Stepwise replacements in an antibody Fv against a DUF4139 protein

The target is a DUF4139 domain-containing protein from Candidatus Hydrogenedentes bacterium ADurb.Bin179.

Target (residues unprefixed): MRLTLGKAFDVVGDRTQDDYKALGPNSHESAFTIVVRNRKDTAIKVDVVEPMPGDWTVLEESSPHVKKDARTAIFTLDVPADGEVKLSYRVRVKS

Starting Fv (residues prefixed H: or L:, numbered sequentially along each chain): VH: EVQLVQSGAEVKKPGASVKVSCKASGYTFTSFAMYWVRQAPGQGLEWIGEIYTRYGYANFNEKFKSRATLTVDTSTSTAYLELSSLRSEDTAVYYCARLFYDSYWGQGTLVTVSS VL: DIQMTQSPSSLSASVGDRVTITCKASQNVYTTLAWFQQKPGKAPKGLIRSASSLLSGVPSRFSGSGSGTDFTLTISSLQPEDFATYYCQQSGEEPYTFGQGTKVEIK

The predicted pose of the binder on its target:
Amino acid sequence: MRLTLGKAFDVVGDRTQDDYKALGPNSHESAFTIVVRNRKDTAIKVDVVEPMPGDWTVLEESSPHVKKDARTAIFTLDVPADGEVKLSYRVRVKS
Amino acid sequence: EVQLVQSGAEVKKPGASVKVSCKASGYTFTSFAMYWVRQAPGQGLEWIGEIYTRYGYANFNEKFKSRATLTVDTSTSTAYLELSSLRSEDTAVYYCARLFYDSYWGQGTLVTVSS
Amino acid sequence: DIQMTQSPSSLSASVGDRVTITCKASQNVYTTLAWFQQKPGKAPKGLIRSASSLLSGVPSRFSGSGSGTDFTLTISSLQPEDFATYYCQQSGEEPYTFGQGTKVEIK
């Protein structure tokens, strides 16, 4: 998921799907890496808002998530001044 | 600093069982799967299985599925591999590893199976 | 099971040489391929994940490329500490199989 750029003009996110595994007709696993770059000269907190379909379970995560609702996970990252942070996670989804 | 520290070497007879421990520190144990890999002397690497530590879900190489058990103790941040019905071909160094995001490996545990 | 075949099985090279190691999968593994380095008596060390993503602390002379079934690890200028055995591993389908290894030796 891309970050909301309108609120963080010097913050850029790149999202890559690292893996996809079909587990059955109604279930799969996906893995993603999101790189968040901060061009500001001050450290910032960034909320990465990730859509989550169906019944989802985060199996692995490089930073903790909060379940906002049945369809949304939020990962909060601390991104240093002029720096970057990588978020990676694996989620299992059943529909 | 991430560390994976494994239990010491073991000598076993055929037919016995072995339980290898892997104590993790320096990261949130429940946020990452733990892999188990072995290497017979002079040979390459062989994946045994993985366990998602938060939920205890384990996946196995089918070769080991009937003899291997993966467990975790989240209160001590420790993962365990138990391998039963040992044979001489099970002689190997057994590694735990955290391979999601970055790569961290335990120091290895030599298990020798001999009569 | 997906078979991973590395080429060559061994090679001799000098410091400063460009070294290329290939890994072929018997079926499509997309980009779910990692490279590891192992020195005698030591645990493996991860170098690359997702075919081309360099792990933290790994020197930039290491690079990976490929997708699908054909993958390459390149060392642009071999250093004395790079003499080791290198393994690829796929994680696209269980069991997550390794290549047989490529031993890089001093010529």
């Amino acid at each position: 998921m891309r970050l909301t750029l309108g609120k963080a003009f010097d913050v850029v996110g790149d999202r890559t799907q690292d893996d996809y595994k079909a587990l059955g007709p109604n279930s799969h696993e996906s893995a993603f890496t999101i790189v968040v770059r901060n061009r500001k000269d001050t450290a910032i907190k960034v909320d990465v808002v990730e859509p989550m379909p169906g019944d989802w379970t985060v199996l692995e995560e490089s930073s903790p998530h909060v379940k906002k609702d049945a369809r949304t996970a939020i990962f909060t990252l601390d991104v240093p001044a002029d720096g970057e942070v990588k978020l990676s996670y694996r989620v299992r989804v059943k529909s | 600093e991430v560390q994976l520290v494994q239990s010491g070497a073991e000598v076993k007879k055929p037919g016995a069982s072995v339980k290898v421990s892997c104590k993790a520190s320096g990261y949130t144990f429940t946020s990452f799967a733990m892999y188990w890999v072995r290497q017979a002397p002079g040979q390459g690497l062989e994946w045994i299985g993985e366990i998602y530590t938060r939920y205890g879900y384990a996946n196995f190489n089918e070769k080991f599925k009937s003899r291997a058990t993966l467990t975790v103790d989240t209160s001590t941040s420790t993962a365990y591999l138990e391998l039963s019905s040992l044979r001489s071909e099970d002689t190997a160094v057994y590694y735990c590893a955290r391979l999601f995001y970055d790569s961290y490996w335990g120091q290895g545990t030599l298990v020798t199976v001999s009569s | 099971d997906i078979q991973m075949t590395q080429s060559p099985s061994s090679l001799s090279a000098s410091v400063g040489d460009r070294v290329t190691i290939t890994c072929k999968a018997s079926q499509n593994v997309y980009t779910t391929l990692a490279w590891f380095q192992q020195k005698p008596g030591k645990a493996p060390k991860g170098l690359i994940r997702s075919a081309s993503s360099l792990l933290s602390g790994v020197p930039s002379r290491f690079s990976g490329s490929g997708s699908g079934t054909d993958f390459t690890l390149t060392i642009s200028s071999l250093q004395p500490e790079d003499f080791a055995t290198y393994y690829c591993q796929q994680s696209g389908e269980e069991p997550y199989t390794f290549g047989q290894g490529t031993k890089v030796e001093i010529k």

Every structure and binding outcome here comes from prediction, and none has been measured.

Step 1 combines H:Y57→R, L:T31→V and L:Y96→E. H:Y57 rests against L59, L:T31 has no consistent partner, and L:Y96 hydrogen-bonds to K21. The set is predicted to weaken binding greatly, so the starting design stays. L:E96 forms a salt bridge with K21 and L:V31 grazes D18, but H:R57 lands near R92 and the backbone of L:S91 loses its bond to K21. Trading hydrophobic contact for repulsion between arginines is a plausible cause, though the replacements cannot be judged separately.

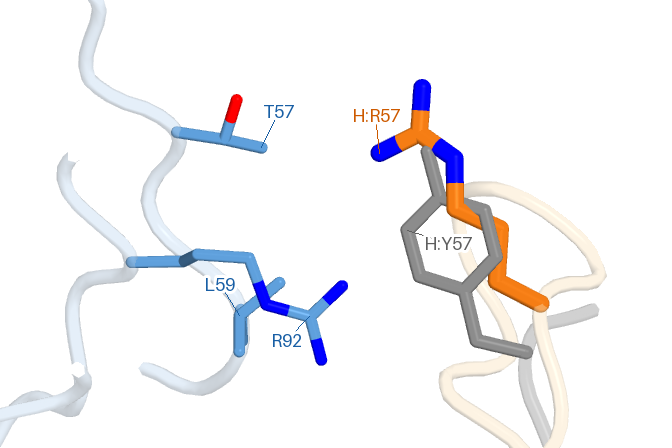
H:Y57→R beside T57, L59 and R92, with the old side chain gray, the new one orange and target residues blue. The close-ups each come from a single predicted structure, whose polar contacts are dashed; the discussion ignores those that don't recur across predictions.

Step 2 makes H:R54→S, H:Y101→L and L:T31→I. H:R54 pairs with E61 and bonds to the V58 backbone, H:Y101 lies against K86 and S88, and L:T31 is unengaged. Predicted binding weakens sharply. The variant cannot be placed reliably on the target, so there are no new contacts to read. One suspect is the serine, which has neither arginine's charge nor its reach.

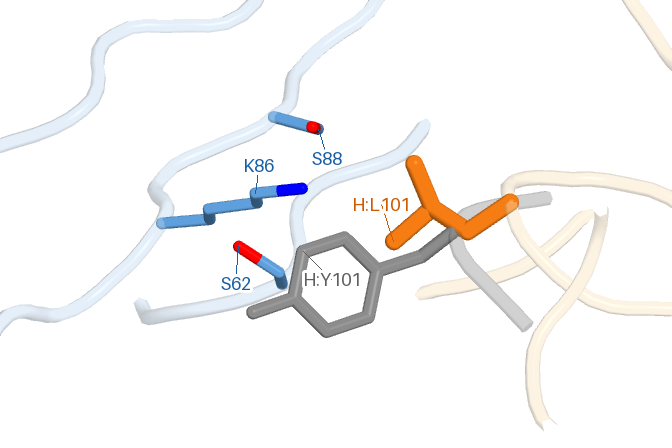
H:Y101→L with S62, K86 and S88.

Step 3 is L:S91→T alone, at a residue whose backbone hydrogen-bonds to K21. This is predicted to weaken binding severely, and no dependable complex emerges. Threonine adds only a methyl group, but branching so near the backbone may disturb how the third light-chain loop sits.

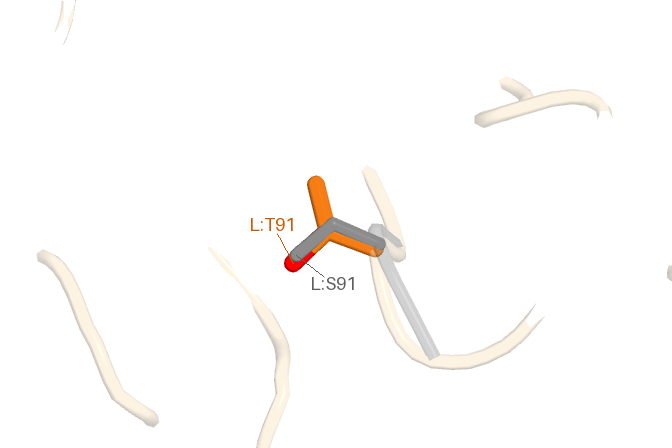
L:S91→T laid onto the earlier design's pose, with no target residue near enough to draw.

Step 4 tries L:R49→V in the framework, where the arginine forms a salt bridge with D18 while lying close to the positive K86. The replacement is predicted to strengthen binding, and this becomes the best design so far. Valine makes no lasting target contact here, but H:Y101 leaves K86 and gains a hydrogen bond to D18. The arginine may have cost more, through repulsion or crowding near K86, than its salt bridge returned.

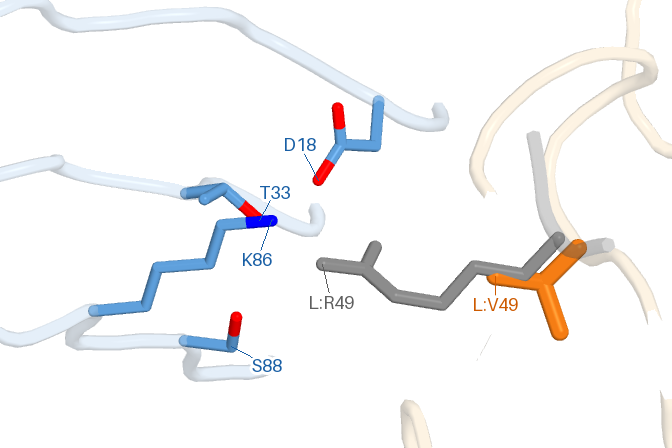
L:R49→V with D18, T33, K86 and S88.

Step 5, with L:V49 carried forward, is H:S31→K. The serine shares a backbone-to-backbone hydrogen bond with E61. Binding is predicted to weaken markedly. Lysine keeps that bond, touches E61 and S63, and bonds to the S62 backbone, while L:Y96 gains a bond to K21. However, H:R54 loses its hold on the V58 backbone. The long cation may unsettle that arginine, although the contacts hardly explain so large a drop.

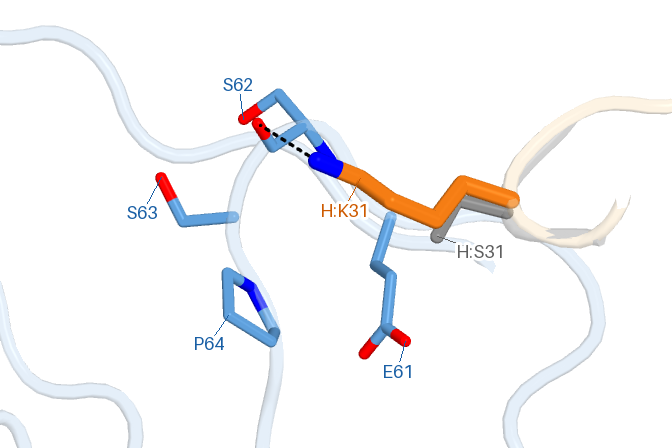
H:S31→K among E61, S62, S63 and P64.

In step 6, H:Y101→D replaces a ring that lies against D18 and S88 and hydrogen-bonds to D18. The prediction is much weaker binding, with no trustworthy placement of the Fv. A carboxylate at this spot would probably repel D18.

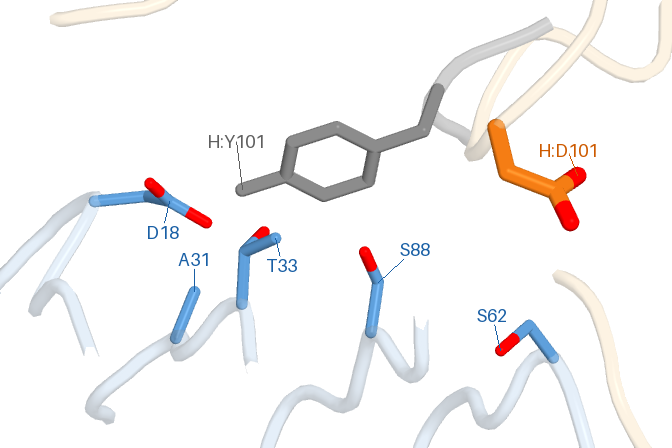
H:Y101→D with D18, T33, S62 and S88.

Step 7 is H:R54→Y, at the arginine that links to E61 and the V58 backbone. It is predicted to weaken binding greatly. The tyrosine finds no stable partner, and a hydrogen bond gained between L:Y96 and K21 does not compensate. This single replacement suggests that the position needs a long, positive hydrogen-bond donor facing E61.

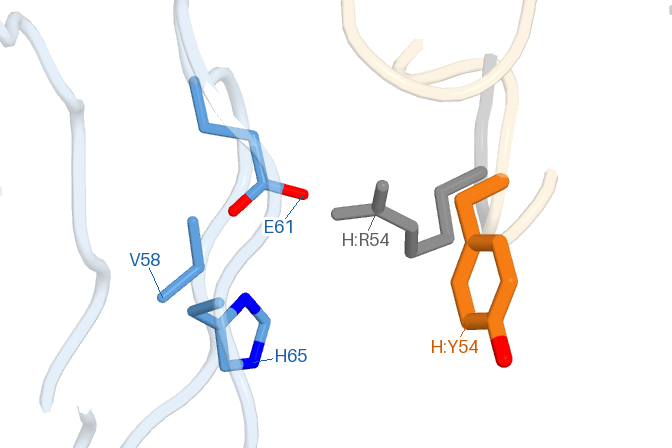
H:R54→Y near V58, E61 and H65.

Step 8 makes H:S31→N, again at the residue bonded to the E61 backbone. Predicted binding is essentially unchanged, and serine stays. Asparagine preserves the bond and adds some contact with E61. Since the bond uses main-chain atoms, a modest neutral side chain can apparently stand in where lysine could not.

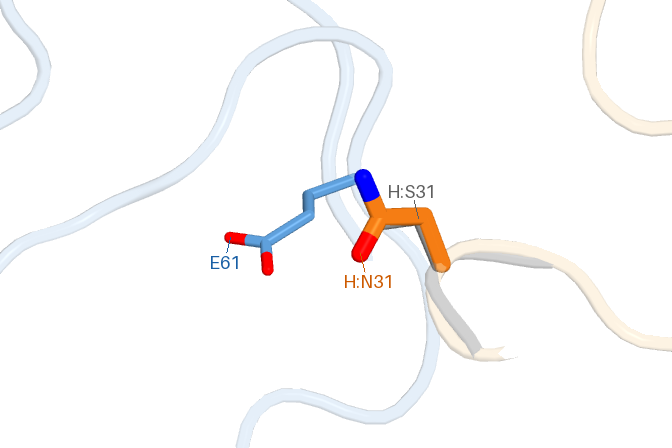
H:S31→N next to E61.

Step 9 combines H:F100→L, L:V49→R and L:S91→T. H:F100 sits against E60, S88, Y89 and R90, L:V49 has no regular contact, and L:S91 bonds to K21. Together they are predicted to weaken binding, and none is kept. H:L100 touches E60, E61, S62 and S88, L:R49 pairs with D18 and bonds to T33, and L:T91 only brushes D19. H:Y101 shifts from D18 and S88 back to K86. Undoing step 4 and repeating step 3 could account for the loss, so this says little about leucine.

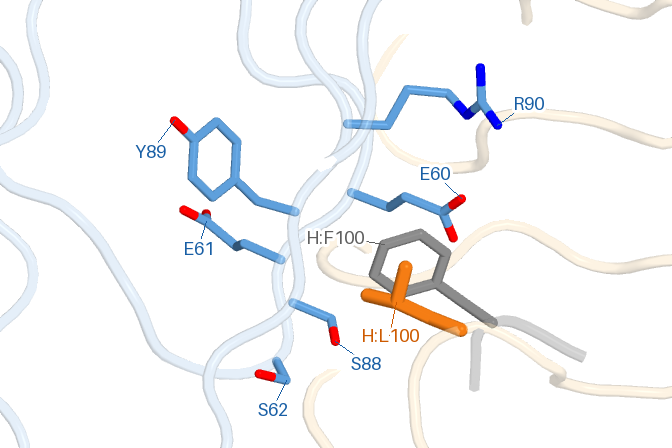
H:F100→L with E60, E61, S62, S88, Y89 and R90.

Step 10 is L:S91→F, at the serine whose main chain meets K21. Modelled binding weakens steeply. The phenylalanine makes no persistent target contact, and the backbone bond is gone. As with threonine, extra bulk probably distorts the loop, which is one way a side chain can matter to a backbone contact.

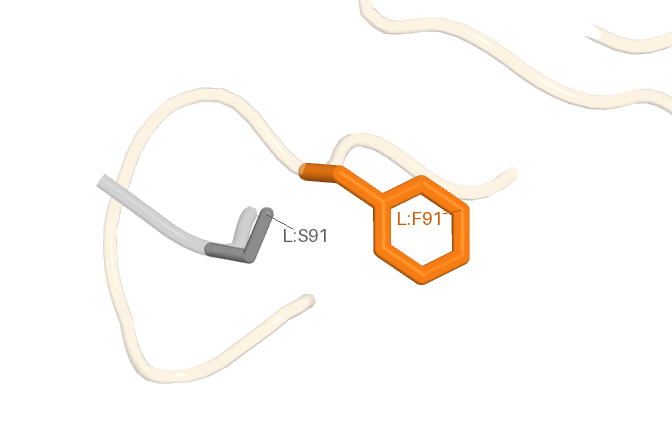
L:S91→F, with no target residue within drawing range.

Step 11 tries H:F100→W, where phenylalanine covers E60, S88, Y89 and R90. This is predicted to weaken binding by a wide margin, and the complex has no well-defined arrangement. The larger indole ring may simply not fit against these strands.

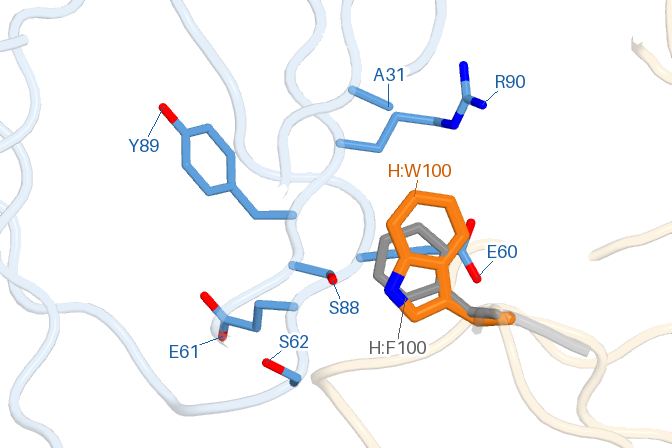
H:F100→W amid E60, S88, Y89 and R90.

Step 12 brings together H:F100→L, H:Y101→P and L:Y96→R. H:F100 occupies the patch around E60 and Y89, H:Y101 engages D18 and S88, and L:Y96 leans on K21. A large weakening of binding is predicted, with no reliable pose to inspect. Arginine would put a positive charge beside K21, while proline restricts the loop and removes a backbone NH. Either could be responsible.

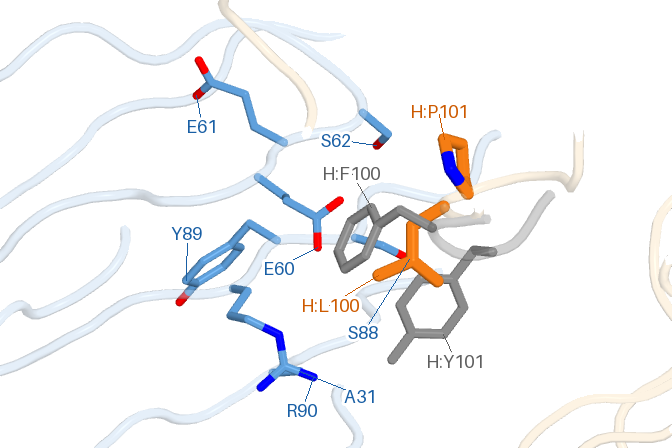
H:F100→L and H:Y101→P laid onto the earlier design's pose, with E60, S88, Y89 and R90.

Step 13, H:Y101→F, removes the hydroxyl from the tyrosine that bonds to D18 and contacts S88. Binding is predicted to stay about level, so tyrosine remains. Phenylalanine settles against S62, K86 and S88 instead. The D18 hydrogen bond therefore looks dispensable, which suggests that step 6 suffered from something beyond its loss, such as the added charge.

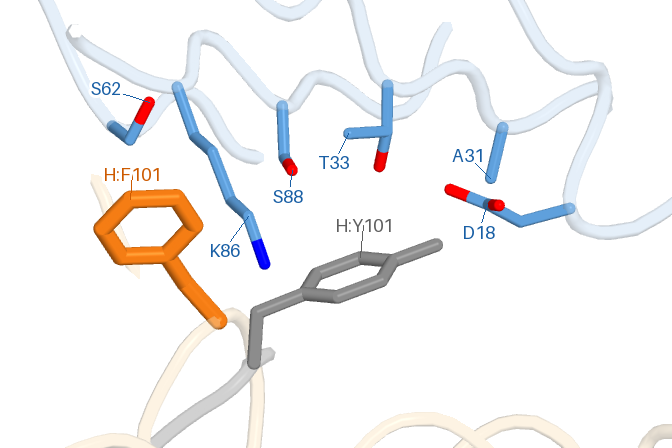
H:Y101→F with D18, S62, K86 and S88.

Step 14 is H:F100→N, at the ring lying on E60, S88, Y89 and R90. Predicted binding weakens drastically, and the Fv finds no convincing position. Although this patch includes charged residues, their carbon stems offer nonpolar surface, which a short polar amide probably covers poorly.

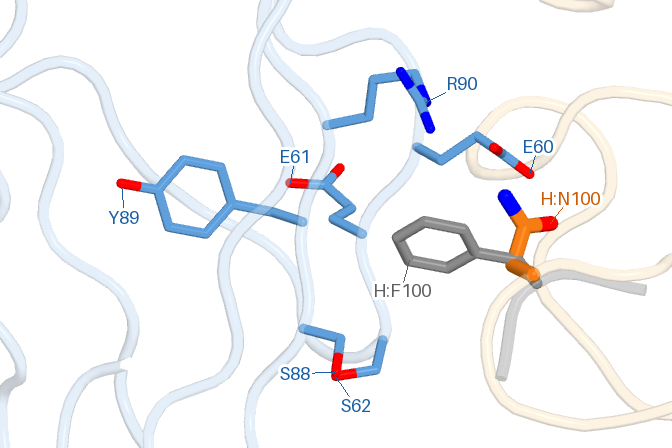
H:F100→N laid onto the earlier design's pose, with E60, S88, Y89 and R90.

Step 15 makes H:R54→L, H:Y55→I and L:S91→R. H:R54 holds E61 and the V58 backbone, H:Y55 touches T57, and L:S91 bonds to K21. The trio is predicted to weaken binding heavily, leaving the pose unresolved. That fits the sensitivity already seen at H:R54 and L:S91, and the isoleucine's own effect is unknown.

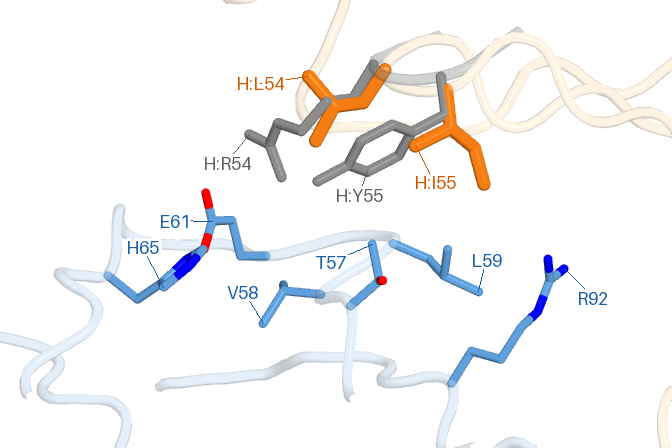
H:Y55→I and H:R54→L with T57, V58, L59 and E61.

Step 16 combines H:F100→L, H:Y101→G and L:Y96→E. Beforehand, H:F100 contacts E60, S88, Y89 and R90, H:Y101 contacts D18 and S88, and L:Y96 rests on K21. The combination is predicted to strengthen binding, and all three enter the best design so far.

H:L100 now lies against E60, E61, S88 and Y89, and the H:G101 backbone bonds to K86. K21 forms salt bridges with both L:E96 and H:E50. H:Y52 gains a bond to E29, and H:Y55 takes over from H:R54 in bonding to the V58 backbone, while H:A33 and H:Y52 lose their packing against E60. Leucine plausibly preserves the hydrophobic contact, glycine lets the backbone approach K86, and glutamate complements K21. No single replacement can take the credit, particularly as the leucine and the glutamate each appeared in unfavorable combinations earlier.

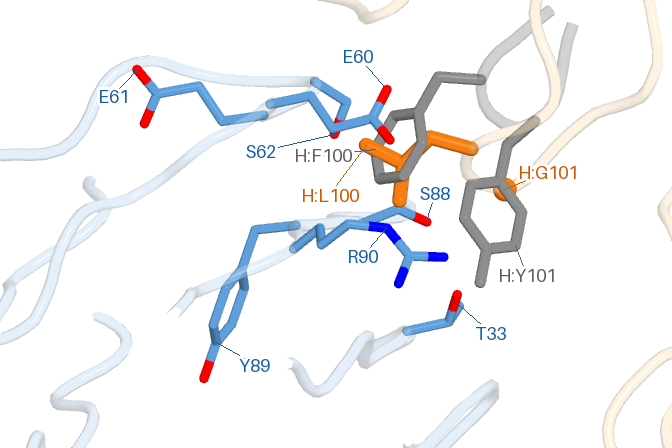
H:F100→L and H:Y101→G with E60, E61, S88 and Y89.

Step 17 builds on that design with L:T32→S, where threonine sits against Y20. Binding is predicted to strengthen, making this the best design so far. Serine hydrogen-bonds to the Y20 backbone and L:Y30 comes into contact with Y20, though H:F32 loses touch with E61. Dropping the methyl group probably lets this loop settle closer to the target strand.

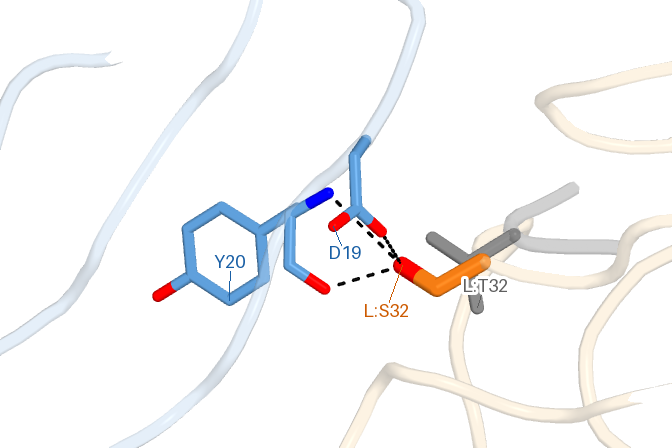
L:T32→S beside D19 and Y20.

Step 18, with L:S32 retained, makes H:Y52→K, H:N59→Y and H:L100→Y. H:Y52 lies on L59 and R90, H:N59 skims K21, and H:L100 meets E60, E61, S88 and Y89. These are predicted to weaken binding greatly, and no credible complex results. Lysine may be repelled by R90, and either new tyrosine may crowd the interface, but their effects cannot be separated.

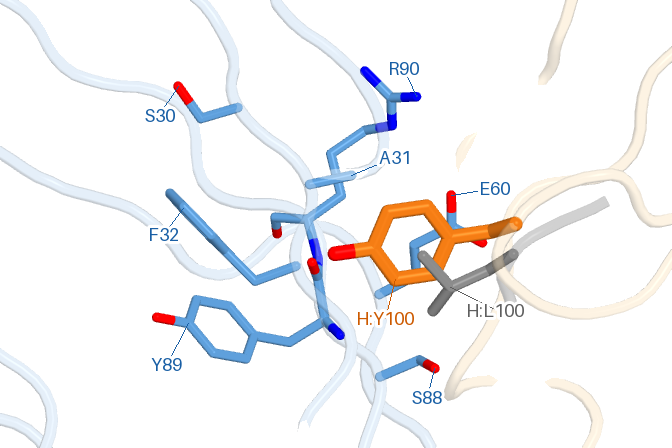
H:L100→Y laid onto the earlier design's pose, with E60, S88, Y89 and R90.

The best design overall comes from step 17 and carries H:F100→L, H:Y101→G, L:T32→S, L:R49→V and L:Y96→E. Its interface is modelled with confidence, and it is predicted to bind far more strongly than the starting Fv.

Final Fv: VH: EVQLVQSGAEVKKPGASVKVSCKASGYTFTSFAMYWVRQAPGQGLEWIGEIYTRYGYANFNEKFKSRATLTVDTSTSTAYLELSSLRSEDTAVYYCARLLGDSYWGQGTLVTVSS VL: DIQMTQSPSSLSASVGDRVTITCKASQNVYTSLAWFQQKPGKAPKGLIVSASSLLSGVPSRFSGSGSGTDFTLTISSLQPEDFATYYCQQSGEEPETFGQGTKVEIK

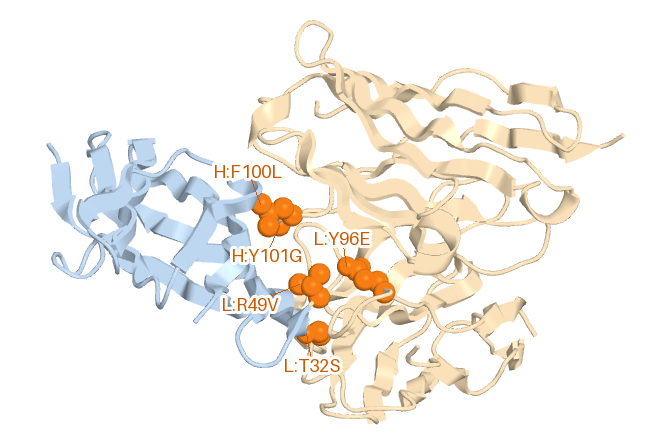
The whole final complex, with the target pale blue, the binder pale orange and side chains that differ from the start as orange spheres.

The predictions favor a binder that matches this target's local charges and hydrogen-bonds to its strand backbones. Along T57 to E61, that means arginine at H:54 for E61, a small neutral residue at H:31, and backbone bonds from H:S31 and H:A33. Tyrosines at H:52, H:55 and H:57 cover T57, L59, R90 and R92, though none was replaced on its own. H:100 suits a moderately sized hydrophobic side chain, leucine or phenylalanine. H:101 accepts tyrosine or phenylalanine, but the favored combination has glycine there, engaging K86 together with H:D102.

Along Q17 to A22, the predictions favor acids around K21, supplied by H:E50, L:E94 and L:E96. They also favor serines at L:32 and L:91, which end up bonding to Y20 and D19, and a compact, uncharged valine at L:49 against D18. L:S50 and L:G92 add backbone bonds along the same stretch. What they disfavor is extra bulk at L:91, tryptophan or asparagine at H:100, aspartate at H:101, lysine at H:31 and loss of the arginine at H:54. Less certainly, they also argue against positive side chains facing K21, K86, R90 or R92.